Researcher: The target is a bacterial acylphosphatase: MKLAEILVTGKVQGVWFRDFVKKNADVLNINGWVKNNNNGTVSITVEGKEKEIDRLIDKIKIGSLLSKVENVEVNWQPCFNKYNSFKIIR

The starting nanobody is: QVQLQESGGGLVQAGGSLRLSCKASGITFGPYVVTWYRQAPGKERELVALITRRGNIRTVDSVKGRFTISRDNVQNTVYLEMNNLKPEDTAVYYCNALNWIRDAEYWGQGTQVTVSS

Predicted starting complex, target first:
């Protein structure tokens, strides 16, 4: 089990990107959250098995249909089992 | 007390250049995404360019190739090099710093850039 702190840069707001992330996280049994930042980036925190988080990151790099993902930065941390679901934060 | 102080604005003729600086006190820029915004009179504030903590850059299409963002973590300063300036670049330019992990955000008070024809 690992924790990943993820920053997504690009045309990633107003394009159903947070819904796309939640859908994929739920399929992969990954808990955490996703949030739009005021500077147009999207931040994501996830806990899960490292392999499943890697699969989620691959999906994030593809992005939702109308998005254009330009960069994905990942910061790995120890997991403390902090989350029990995946939520979109406003 | 955290402060972001923009400088380097002024009056310049079209085709000219300016270098804006944003110097931080009370925080170090290292863990922050730093963003330049601008706001022209009667318009909404718009993103111009950002630089992430790892040095990744996003620049909006309208200024791509003309504006360059950079950071100097030793001097605790972020720059916006603006070249081939056009009258439509006239705005107040704001520096913003976001630590997205800690959800901390700070704004400068802005510096005026005026481009005459």
């Amino acid at each position: 089990m690992k924790l990943a702190e993820i920053l997504v840069t690009g045309k990633v707001q107003g394009v159903w990107f947070r819904d796309f992330v939640k859908k994929n996280a739920d399929v992969l049994n990954i808990n955490g959250w996703v949030k739009n930042n005021n500077n147009g980036t999207v931040s994501i925190t996830v806990e899960g098995k490292e392999k499943e988080i890697d699969r989620l990151i691959d999906k994030i790099k593809i992005g939702s249909l109308l998005s254009k993902v330009e960069n994905v930065e990942v910061n790995w941390q120890p997991c403390f089992n902090k989350y029990n679901s995946f939520k979109i934060i406003r | 007390q955290v402060q972001l102080q923009e400088s380097g604005g002024g009056l310049v003729q079209a085709g000219g250049s300016l270098r804006l600086s944003c110097k931080a006190s009370g925080i170090t820029f290292g863990p922050y995404v730093v963003t330049w915004y601008r706001q022209a009179p009667g318009k909404e504030r718009e993103l111009v360019a950002l630089i992430t903590r790892r040095g990744n850059i996003r620049t909006v299409d309208s200024v791509k190739g003309r504006f360059t963002i950079s950071r100097d973590n030793v001097q605790n300063t972020v720059y916006l090099e603006m070249n081939n300036l056009k009258p439509e670049d006239t705005a107040v330019y704001y520096c913003n710093a976001l630590n997205w992990i800690r959800d901390a955000e700070y704004w400068g008070q802005g510096t005026q850039v005026t481009v005459s024809s």

With each chain numbered sequentially, how does the binder sit?

Modeller: The structures and effects here are all computed, with each effect judged by a structure prediction model's interface score and nothing measured in a lab. The binder lies mostly against target strands. In CDR2, T52, R54 and N56 meet target E73, while R58 forms a salt bridge with target E70. In CDR3, W100 covers target E5, I6, L7 and S43, and D103 pairs with target K35. Each trial is compared with the parent, the best design so far.

Researcher: What do V33P and N56D do together?

Modeller: The predicted effect is strongly negative, with no reliable pose. V33 in CDR1 only grazes target L7 and N39 in the parent, while N56 hydrogen-bonds to target N71 and E73. Proline may distort the backbone, or aspartate may repel E73; this trial cannot separate them.

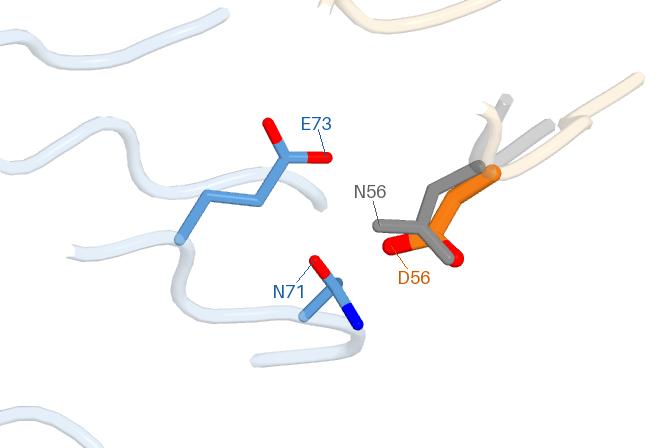
N56D, laid onto the parent's pose, near target N71 and E73, with the old side chain gray, the new orange and target residues blue. Throughout, dashed lines are the polar contacts of just the one model drawn; the text counts only contacts that most of the models share.

Researcher: And P31L with N56G?

Modeller: They leave the score about level, so the parent stays. Position 31 in CDR1 has no steady target contact either way. Glycine gives up the hydrogen bonds to target N71 and E73, suggesting that these are dispensable.

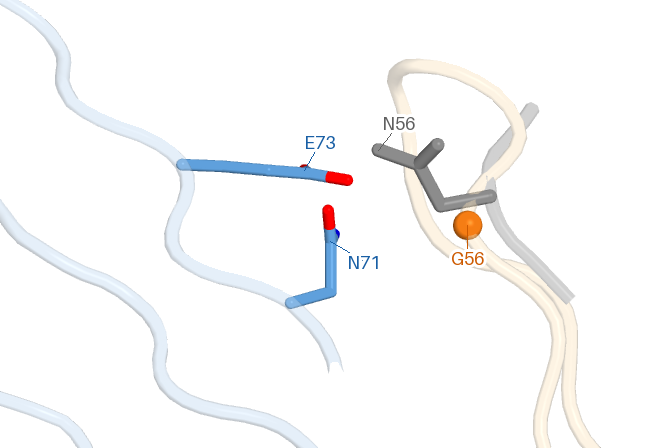
N56G with target N71 and E73.

Researcher: How about R54L with N56A?

Modeller: This pair is superior by the score and becomes the parent. L54 still rests against target E73 but loses arginine's hydrogen bond to the target V74 backbone. A56 keeps contact with target N71 without hydrogen bonding. Nonpolar contact may suit this edge, though neither replacement can take the credit alone.

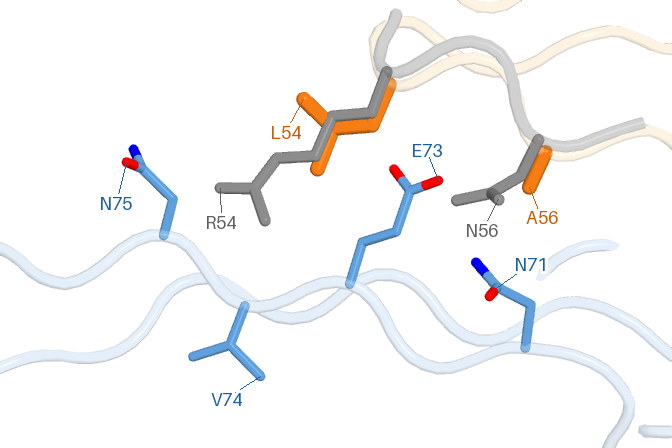
N56A and R54L with target N71, E73, V74 and N75.

Researcher: What does W100F do?

Modeller: Its predicted effect is negative. Phenylalanine keeps target I6, L7 and S43 but no longer reaches E5, and binder R58 loses contact with target T9. The smaller ring probably covers this patch less well.

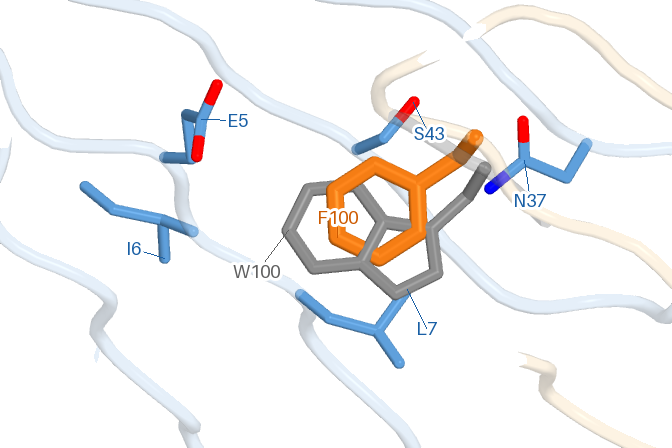
W100F with target E5, I6, L7, N37 and S43.

Researcher: What about R53K and A56G?

Modeller: The variant is inferior by the score. R53 in CDR2 brushes target E73 and N75, and lysine brushes only E73. Glycine loses alanine's firmer contact with target N71. Either small loss could matter.

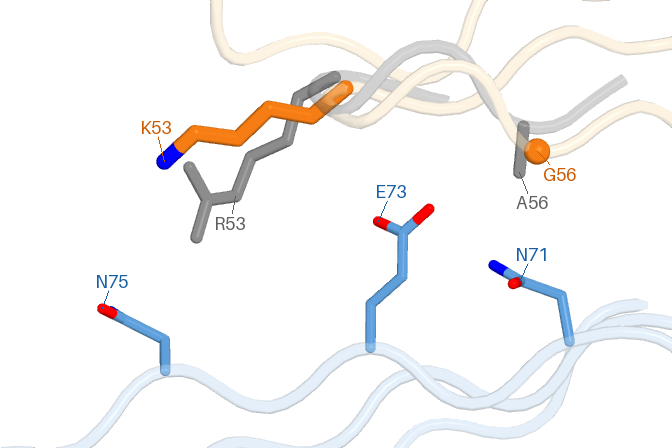
A56G and R53K with target N71, E73 and N75.

Researcher: How does A104I fare?

Modeller: The predicted effect is positive, and it is carried forward. Neither side chain at this CDR3 position steadily touches the target, and binder W100 even loses contact with target S43. The contacts do not explain the gain.

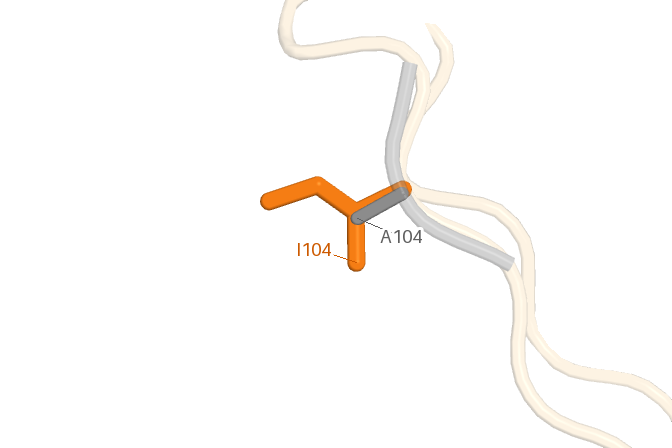
A104I, with no target residue close enough to draw.

Researcher: And W100F combined with D103N?

Modeller: That is inferior to the parent by the score. F100 touches target S43 but again misses E5, while N103 turns the salt bridge with target K35 into a hydrogen bond. The smaller ring is a suspect, given its earlier result.

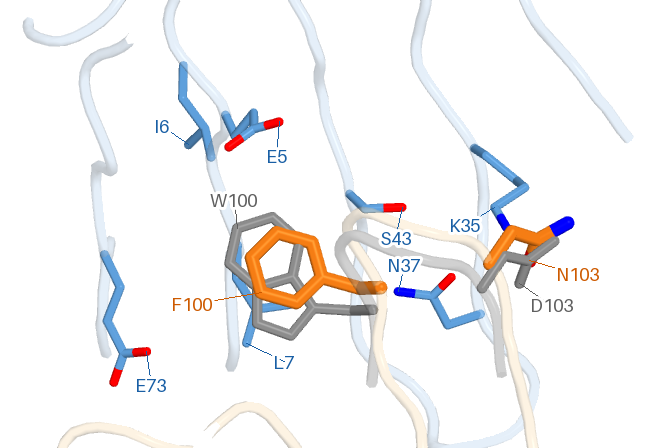
W100F and D103N with target E5, I6, L7, K35, N37, S43 and E73.

Researcher: What does D103N do alone?

Modeller: Its predicted effect is neutral, and the parent keeps D103. A hydrogen bond to target K35 seems to serve as well as the salt bridge, which points to W100F as the cost in the previous trial.

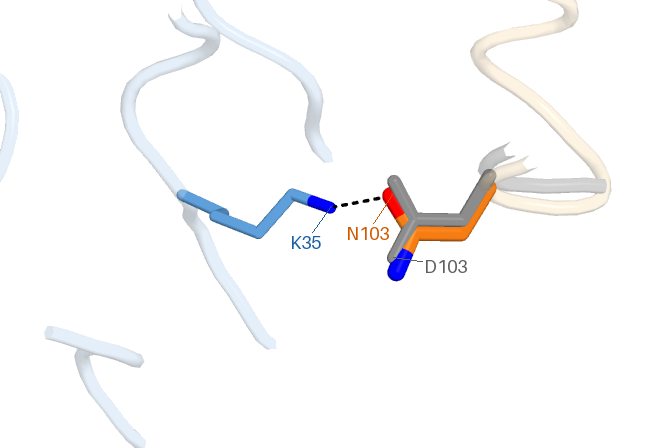
D103N with target K35.

Researcher: How about P31N with W100F?

Modeller: Here the predicted effect is negative. Position 31 still has no steady target contact, while F100 holds target L7 and S43 but loses E5 and I6. This fits a preference for tryptophan's broader ring.

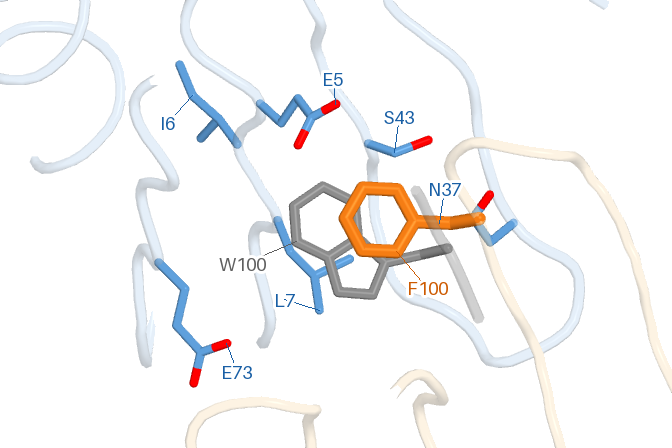
W100F with target E5, I6, L7, N37, S43 and E73.

Researcher: What happens with L98H and N99H?

Modeller: They are far superior by the score and join the parent. H98 lies against target N37, as leucine does, and position 99 makes no steady contact before or after. The gains appear further along CDR3: W100 adds a backbone hydrogen bond to target S43 and contact with N75, and I101 reaches target W33. The pair may reseat the loop, though their separate contributions are unknown.

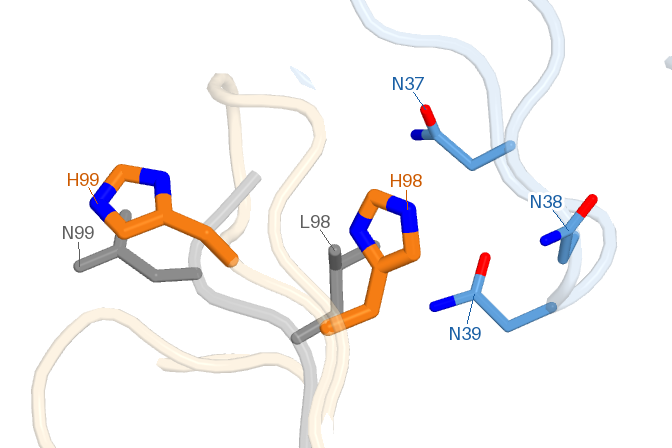
L98H and N99H with target N37, N38 and N39.

Researcher: And H98E with D103E?

Modeller: By the score, the pair is inferior. E98 keeps target N37 and adds hydrogen bonds to the backbone of N38 and N39. E103 still touches target K35 but loses the salt bridge. Since D103N loses it harmlessly in an earlier parent, glutamate's extra length or the new charge at 98 may be the problem.

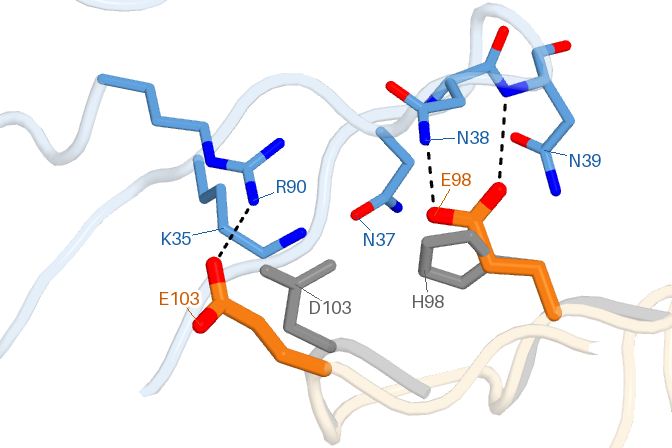
H98E and D103E with target K35, N37, N38, N39 and R90.

Researcher: What do T52K and E105Q do?

Modeller: Their predicted effect is severely negative, and the model cannot place the binder with confidence. In the parent, T52 nestles against target L7 and hydrogen-bonds to E73, while E105 in CDR3 hydrogen-bonds to target N38. Lysine may be too long for threonine's space, but E105Q could contribute.

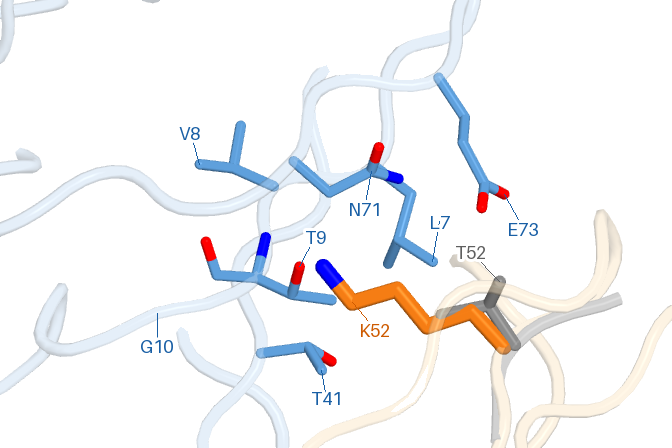
T52K, laid onto the parent's pose, with target L7, V8, T9, G10, T41, N71 and E73.

Researcher: How do L54I and I101T fare?

Modeller: They are far inferior by the score. I54 keeps leucine's contact with target E73, whereas T101 retains target E5 but loses W33. Binder R53 gains a salt bridge to target E73, and W100 also reaches that residue. Losing hydrophobic contact with W33 is a plausible, unisolated cause.

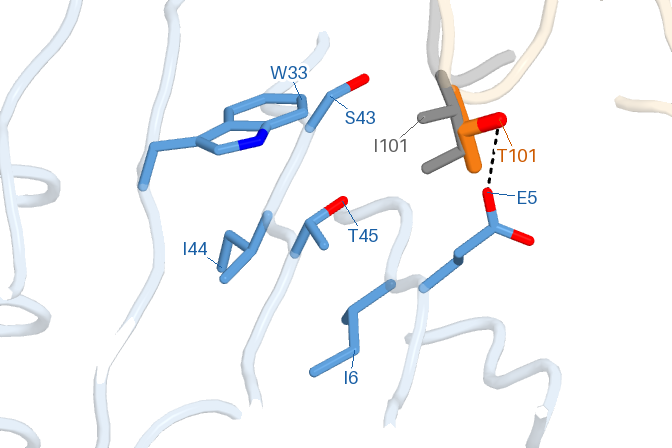
I101T with target E5, I6, W33, S43, I44 and T45.

Researcher: What about R58Y?

Modeller: It has a large negative predicted effect. Arginine lies against target G10, hydrogen-bonds to its backbone and forms a salt bridge with E70. Tyrosine merely leans on E70. As the only replacement, it suggests that arginine's reach and charge matter here.

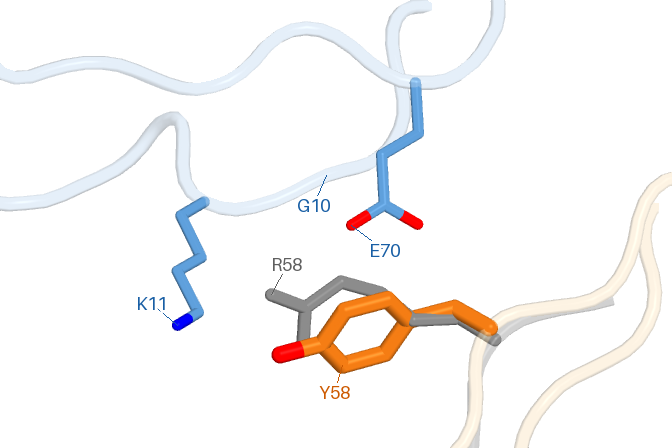
R58Y with target G10, K11 and E70.

Researcher: And R58K with I101D?

Modeller: This variant is far inferior by the score, and its placement is uncertain. Lysine keeps the charge but lacks the forked tip with which arginine can span target G10 and E70. Aspartate would put a negative charge beside target E5, where isoleucine also meets W33. Either could be responsible.

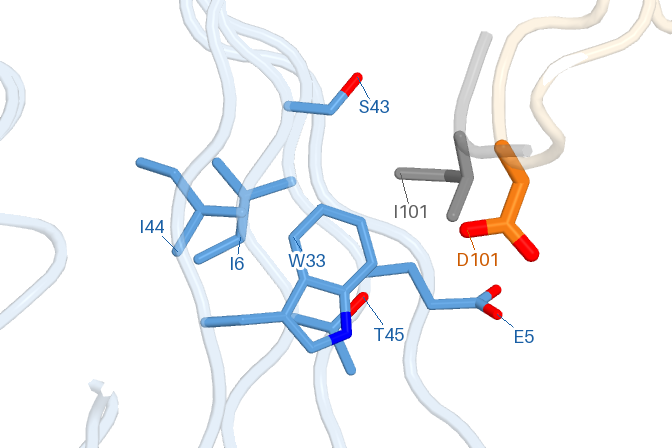
I101D with target E5, I6, W33, S43, I44 and T45.

Researcher: What comes of L50S with H98L?

Modeller: The predicted effect is strongly negative, and no dependable pose emerges. In the parent, L50 in CDR2 skims target N39 and T41, and H98 meets target N37. Earlier designs hold a pose with L98, so serine may remove support for the binding face, although undoing H98 may also cost.

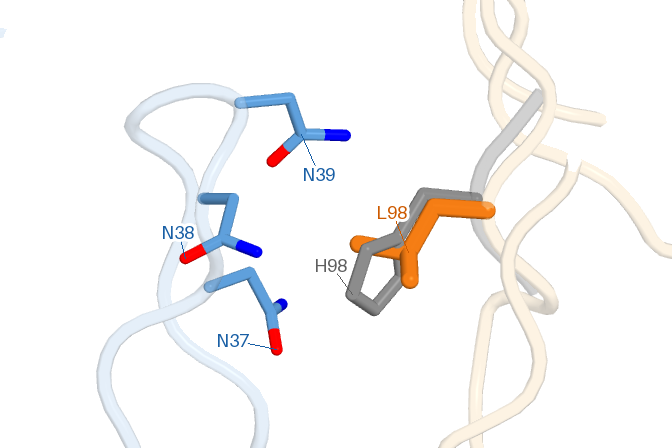
H98L with target N37, N38 and N39.

Researcher: Which design comes out best overall?

Modeller: The one carrying R54L, N56A, L98H, N99H and A104I. It is far superior to the start by the score and has a confidently predicted interface, though its actual binding is unknown.

Its sequence is: QVQLQESGGGLVQAGGSLRLSCKASGITFGPYVVTWYRQAPGKERELVALITRLGAIRTVDSVKGRFTISRDNVQNTVYLEMNNLKPEDTAVYYCNAHHWIRDIEYWGQGTQVTVSS

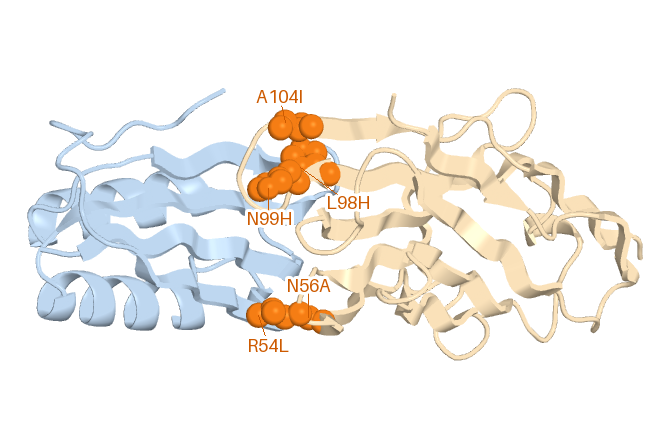
The final complex, with the target pale blue, the binder pale orange and side chains that differ from the start as orange spheres.

Researcher: What does this target want from a binder?

Modeller: The predictions favor arginine at binder position 58, spanning target G10 and E70, and tryptophan at 100, covering target E5, I6, L7 and N75. Those preferences have single replacements behind them, as does isoleucine at 104, which makes no steady contact. Aspartate or asparagine at 103 can serve target K35.

More tentatively, paired replacements favor a small polar residue at 52 beside target L7 and E73, leucine at 54 with alanine at 56, histidines at 98 and 99, and a hydrophobic residue at 101 against target W33. They argue against proline at 33, serine at 50, a long side chain at 52, and acidic residues at 56 or 101, next to the target's glutamates.